# Varying a nanobody against an Edwardsiella YhcH/YjgK/YiaL family protein

Our target was a YhcH/YjgK/YiaL family protein from Edwardsiella: MILGHLDDLTQRGDLPNPIRRALQRALEAGAAHLENGTHPIDGEQLYMNVMTLTPLGAEEKLGEIHRDYLDIQLVLQGEERIDFAMAGQARECQPYQQEGDYQLCAAMMQPQRLIMTPGMFAVFLPGEPHKPGCISRTSDPIRKVVVKLHRDCLKEEK

Our starting nanobody, numbered sequentially, was: QWQLVESGGGLVQAGGSLRLSCTASGFDIRDYIMGWYRQTAGNEREWVAFITIRDKTNYADSVKGRFTISRDNAKNTVYLQMNSLKPEDTAVYYCATSPDHSLDHVSDVDYWGQGTPVTVSS

Predicted complex (target, then binder):
Amino acid sequence: MILGHLDDLTQRGDLPNPIRRALQRALEAGAAHLENGTHPIDGEQLYMNVMTLTPLGAEEKLGEIHRDYLDIQLVLQGEERIDFAMAGQARECQPYQQEGDYQLCAAMMQPQRLIMTPGMFAVFLPGEPHKPGCISRTSDPIRKVVVKLHRDCLKEEK
Amino acid sequence: QWQLVESGGGLVQAGGSLRLSCTASGFDIRDYIMGWYRQTAGNEREWVAFITIRDKTNYADSVKGRFTISRDNAKNTVYLQMNSLKPEDTAVYYCATSPDHSLDHVSDVDYWGQGTPVTVSS
């Protein structure tokens, strides 16, 4: 898991270049202004989901794990709680759903909590369990973008 | 393959009641947020209600107090009890699901049923 803010996006030395470029391309494609829905950026290797959602209590939803894609979760408006844990700490998992690239899990061991505000982004690698869309302080609507980058793009570094 | 199959639609007089059913196959609804949408001709689909994995219910203002969403996990089925029906409730009603989103926005729906038509005559 990598936590950051758009203000530091170009200056961070610890952010892998494929991840930095993926988020930059999403912003250049108009992520902040696009209508809700799925928007391709580079075939199936890079796309984004633009959404406005009402957050739920953390107990009202399951956590998720991906295998083929990593998430870059960017908050544009509102305040979002994301619960997460280390790889290998998910429990009570459903079968993997290949079509959507997700596995749902009812529990996480040693859960950690992020409070995301506008301009913050969080990167969840394949295998890292996370539960986004949770209430932090209010149930006010959240506007966010989830950039999906295929894991093979990390191997094409250089 | 995942399927959502709606039933129970039809023609009813204003003030009447209908109970819609949505039976899922290919997945277990207990782990999913389940909802109902409706669509009138020439308009976008409109959220009606959703039910969370802990059975918390939420309703659009236009149906509060008249409609009740519920589910039977053993039958893998979601229901919409529609009471005190008005001509304005005439629409095609769609079952919807998402594993990780509230269902109060159309863009949050991952999977749709085929729809069941409801006509409320004056």

Every structure and outcome here was a computed prediction, never a bench measurement.

## Round 1

We began with two binder replacements, I to R at position 33 in CDR1 and S to F at position 107 in CDR3. I33 had grazed target L56 and E60, while S107 rested against target N36. Were the binder to take on both, the predicted result would be a large loss of binding. No reliable pose emerged, so we could blame neither individually.

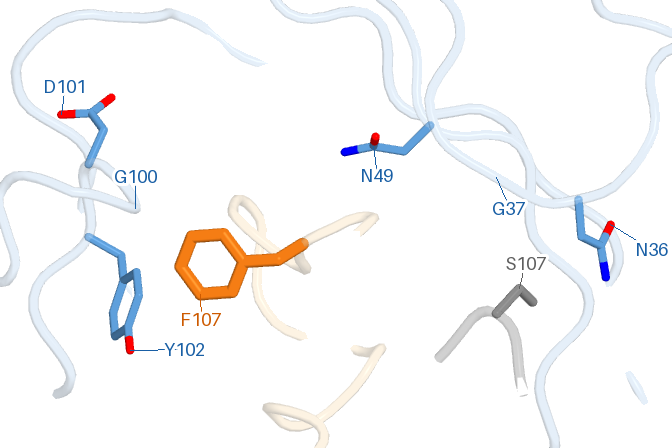
S to F at position 107 near target N36, overlaid on the earlier pose, with the old side chain gray, the new orange and target residues blue. In every panel, a dashed line is a polar contact in that particular model; the text goes by what most predictions agree on, which may be fewer bonds.

## Round 2

Next came R to K at position 54 in CDR2 and D to Y at position 100 in CDR3. R54 had touched target E59 and E60, while D100 made a backbone hydrogen bond to target K61 near the acidic E64. Placed in the parent sequence, the pair left predicted binding about where it was. Y100 packed against target E64 and Y102, but binder Y32 lost its hydrogen bond to Y102, perhaps cancelling any benefit.

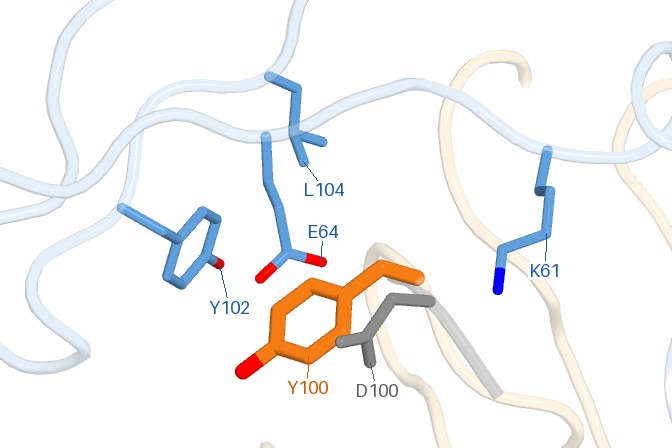
D to Y at position 100, with target K61, E64 and Y102.

## Round 3

Binder D104, in CDR3, hydrogen-bonded to target T54. If you made D to E at position 104, predicted binding went down. The glutamate found no steady partner, and binder D31, Y32 and S102 also lost contacts. Since the charge was unchanged, length probably mattered.

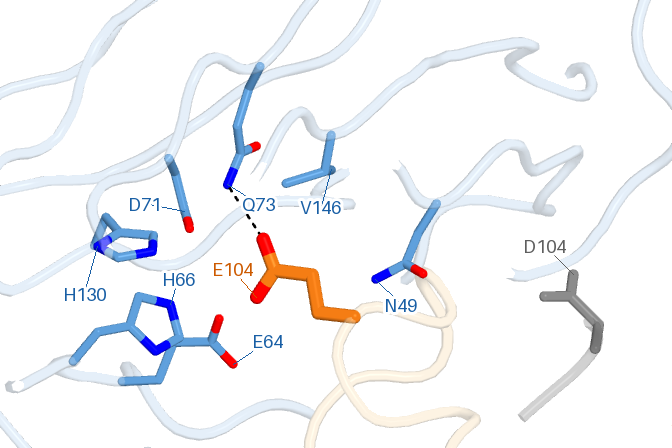
D to E at position 104, with the old binder overlaid on the new pose near target E64, H66 and H130.

## Round 4

This round paired D to Y at position 31 in CDR1 with D to L at position 100. D31 had touched target L62 and hydrogen-bonded to Q94, and D100 lay near target E64. The computed consequence for complex formation was a gain, and both replacements entered the parent sequence. Y31 packed against L62 and Q94 without the hydrogen bond, while L100 kept the backbone bond and leaned on E64. Relief of charge repulsion plausibly helped, though the two contributions were not separated.

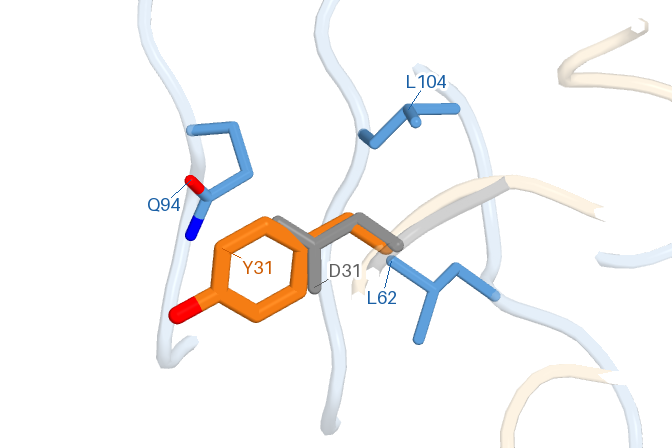
D to Y at position 31, with target L62, Q94 and L104.

## Round 5

Then came T to R at position 52 in CDR2, with S to W at position 107. Binder T52 had hydrogen-bonded to target E60, and S107 touched target N36. In this binder, the pair sharply reduced predicted binding. No trustworthy pose remained, and either large side chain might have crowded the interface.

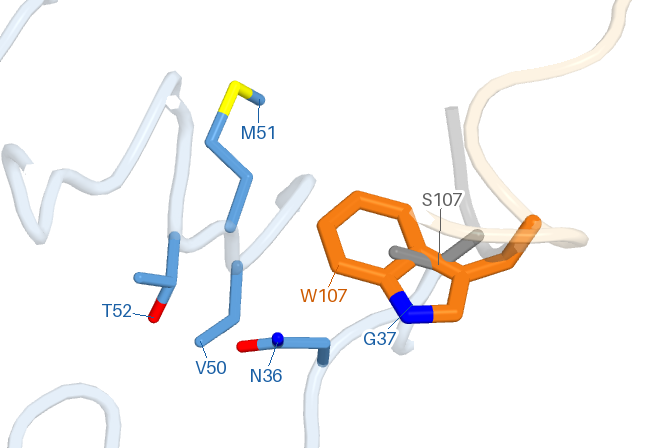
S to W at position 107, with target N36, V50 and M51.

## Round 6

Y to Q at position 31 replaced the ring lying against target L62 and Q94. Our calculations indicated that this strongly disfavored complex formation. The binder could not be placed with confidence. Aromatic packing seemed valuable here, although earlier designs had held a pose with aspartate.

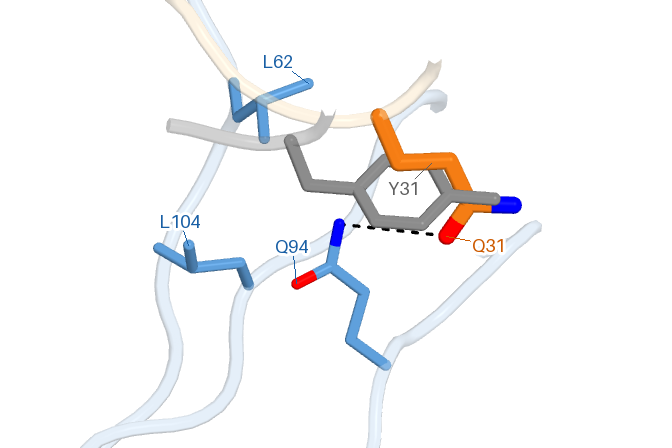
Y to Q at position 31, with target L62 and Q94.

## Round 7

Binder P99, in CDR3, rested on target Y102 and L104. Were the binder to take on P to R at position 99, the predicted result would be improved binding, so it was carried forward. Arginine preserved that packing and added a salt bridge to target E64, while binder L100 reached target P132. A positive charge apparently suited this acidic spot.

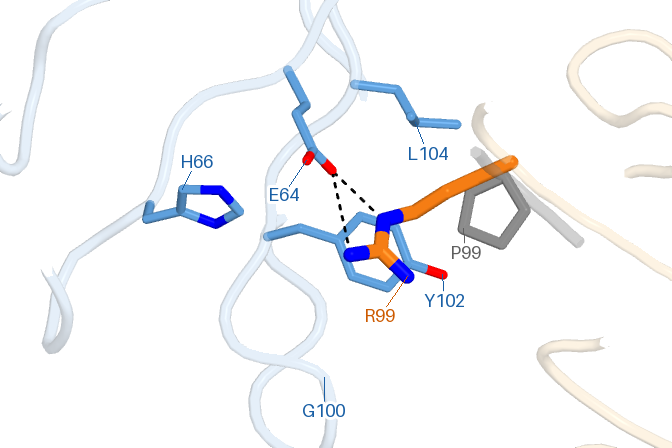
P to R at position 99, with target E64, Y102 and L104.

## Round 8

K to T at position 56 shortened a CDR2 residue lying against target E60. Placed in the parent sequence, it left modelled binding essentially unchanged and was not kept. Threonine hydrogen-bonded to E60, perhaps an even trade for lysine's packing and charge.

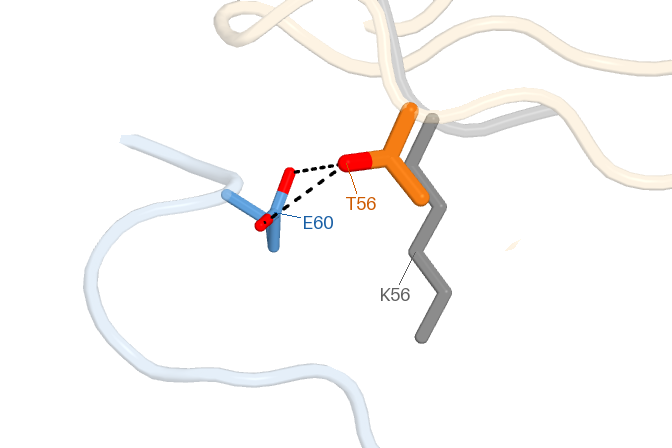
K to T at position 56, with target E60.

## Round 9

Binder S102, in CDR3, hydrogen-bonded to the backbone of target T54 and touched L56. If you made S to T at position 102, predicted binding fell. Threonine kept the bond but packed against target L53 instead. Binder I53 lost its backbone bond to target E60, and binder L100 left target P132, suggesting that the extra methyl group shifted the loops.

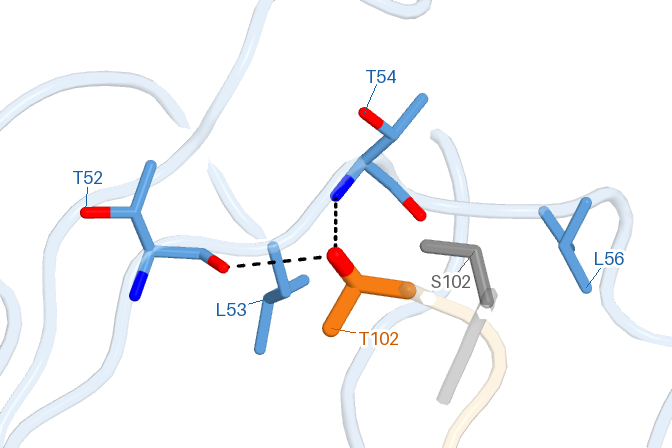
S to T at position 102, with target L53, T54 and L56.

## Round 10

K to T at position 56 returned, alongside S to D at position 107. The old residues had touched target E60 and N36, respectively. The computed consequence was no real difference, and neither was kept. T56 again hydrogen-bonded to E60, and D107 still touched N36, so both sites seemed to tolerate small polar residues.

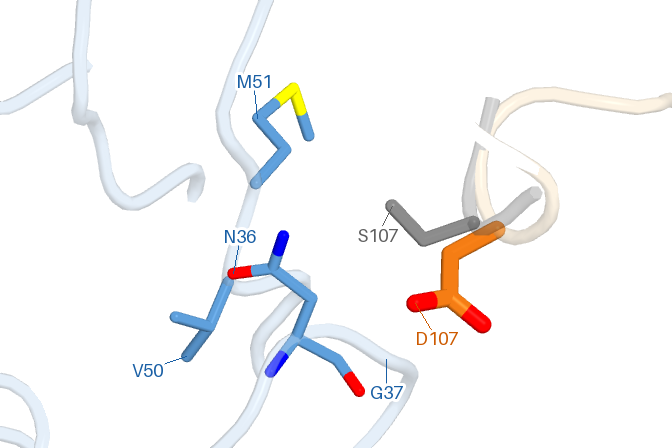
S to D at position 107, with target N36 and M51.

## Round 11

D to G at position 108 removed a CDR3 side chain that only brushed target M51, T52 and L53. In this binder, it boosted predicted binding and joined the parent sequence. Glycine itself made little contact, but binder H105 gained a hydrogen bond to target T54. Binder S107 left target N36 to pack against M51 and bond to the target's T52 backbone. Glycine's flexibility may have let the loop settle along that strand.

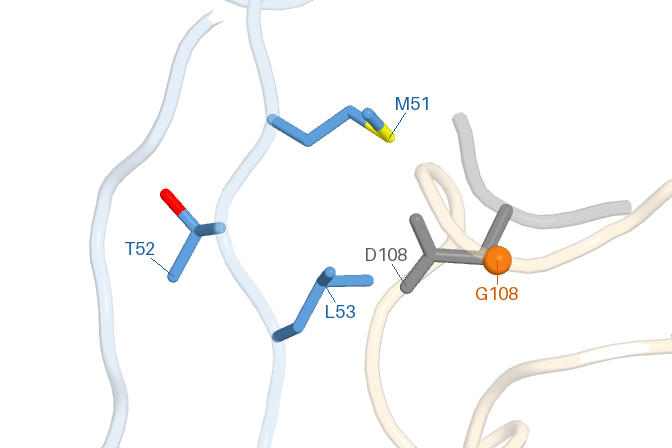
D to G at position 108, with target M51, T52 and L53.

## Round 12

F to R at position 50 replaced a CDR2 ring resting on target L56. Our calculations indicated that this heavily disfavored complex formation. Arginine scarcely reached L56, and binder H105 lost its bond to target T54. A charged group was probably a poor partner for leucine.

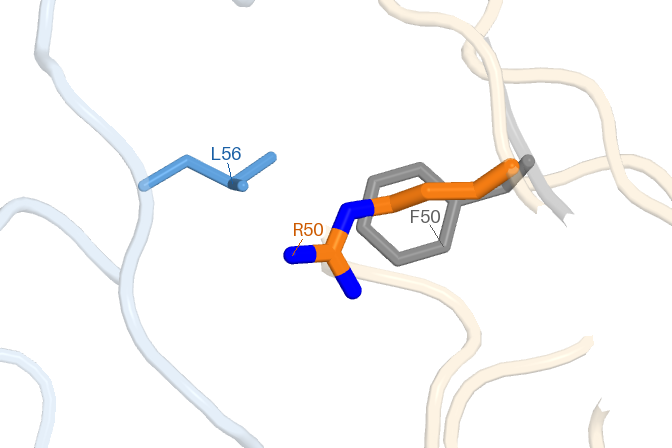
F to R at position 50, with target L56.

## Round 13

S to D at position 107 now came alone, with serine contacting target M51 and the T52 backbone. Were the binder to take it on, we would expect little change in binding, so serine stayed. Aspartate kept both contacts and added a hydrogen bond to target N36, perhaps offset by the cost of partly burying a charge.

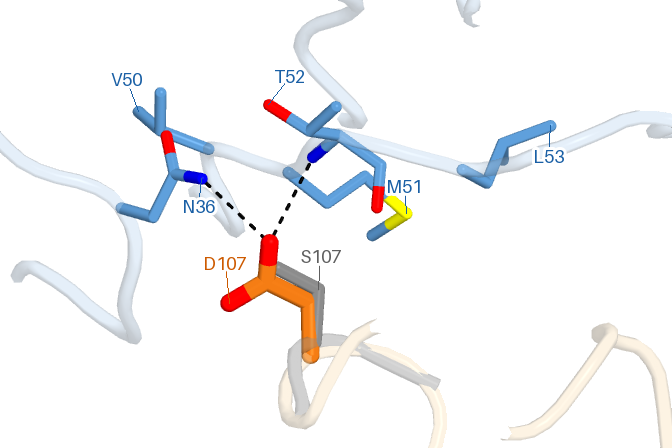
S to D at position 107, with target N36, M51 and T52.

## Round 14

R to K at position 54 also came alone, replacing an arginine that touched target E59. Placed in the parent sequence, it left predicted binding much as before, and arginine stayed. Lysine lay against target E60 instead, suggesting that either positive residue suited this acidic helix.

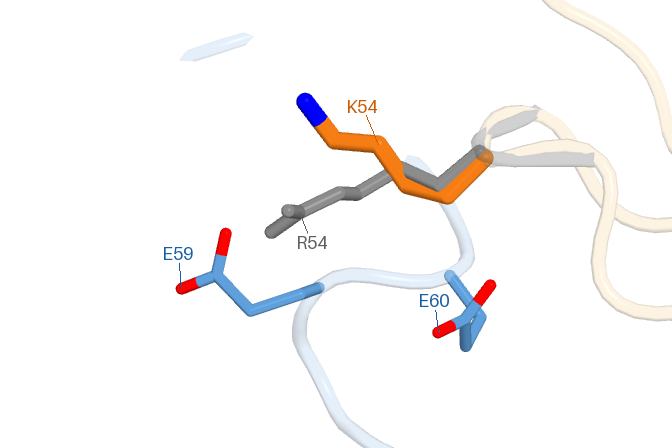
R to K at position 54, with target E59 and E60.

## Round 15

Binder L100 packed against target E64 and P132. If you made L to E at position 100, predicted binding went down. Glutamate retained the P132 contact and the backbone bond to target K61, but put negative charge back beside E64, making repulsion the likely cause.

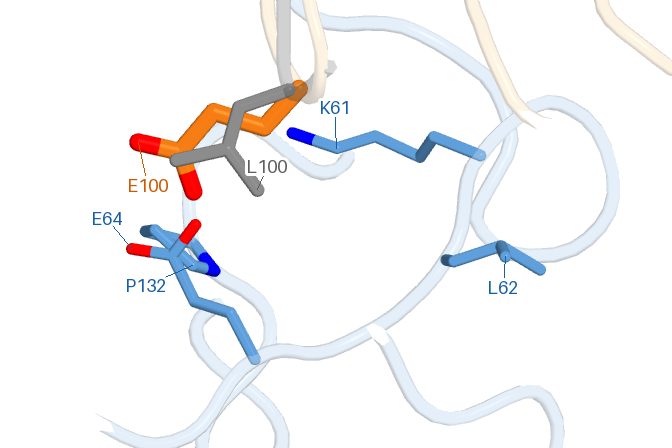
L to E at position 100, with target K61, E64 and P132.

## Round 16

S to I at position 102 removed the hydroxyl that bonded to the backbone of target T54. The computed consequence was a large loss. Isoleucine touched target L53 through L56, but that bond vanished, as did those from binder I53 to target E60 and binder H105 to target T54. As with threonine, a branched side chain seemed to disturb the wider fit.

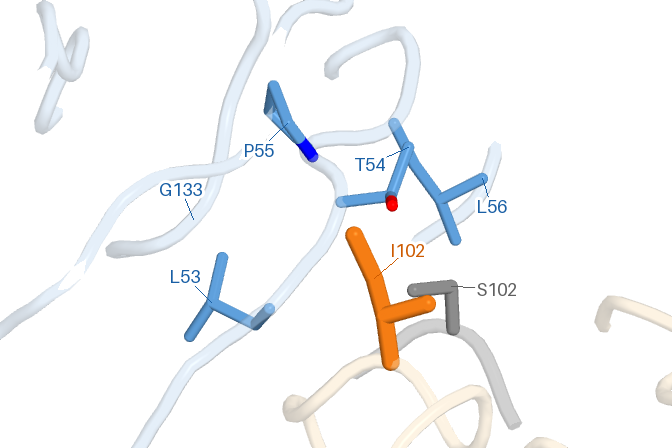
S to I at position 102, with target L53, T54, P55 and L56.

## What the predictions favored

The best design came from round 11, carried Y31, R99, L100 and G108, and was predicted to bind far better than the start, with a confident interface: QWQLVESGGGLVQAGGSLRLSCTASGFDIRYYIMGWYRQTAGNEREWVAFITIRDKTNYADSVKGRFTISRDNAKNTVYLQMNSLKPEDTAVYYCATSRLHSLDHVSGVDYWGQGTPVTVSS

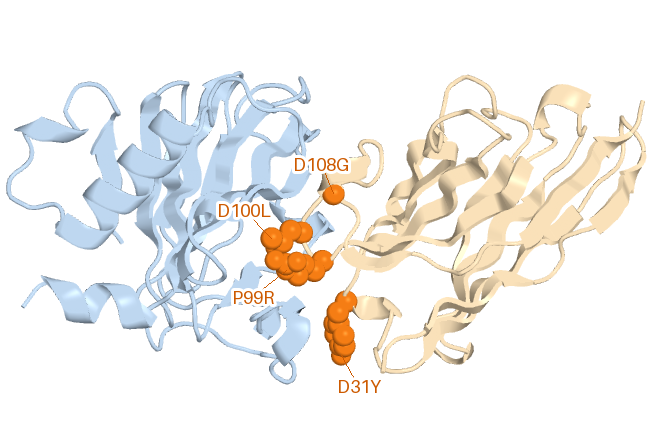
The final complex, with the target pale blue, the binder pale orange and side chains that differ from the start as orange spheres.

So what did this target want? Near its E64, the predictions favored arginine at binder position 99 and an uncharged residue such as leucine at 100. Along target M51 to L56, they favored serine at binder position 102, aspartate at 104 and glycine at 108, with binder H105 and S107 supplying hydrogen bonds. They preferred aromatic rings at binder positions 31 and 50, against target L62 and L56 respectively.

Binder T52 and I53 held target E60, while binder positions 54, 56 and 107 tolerated modest polar replacements. The predictions argued against an acid at 100, branching at 102, extra length at 104 and loss of either ring. Bulky residues at 33, 52 and 107 also looked risky, although they were only tried in pairs.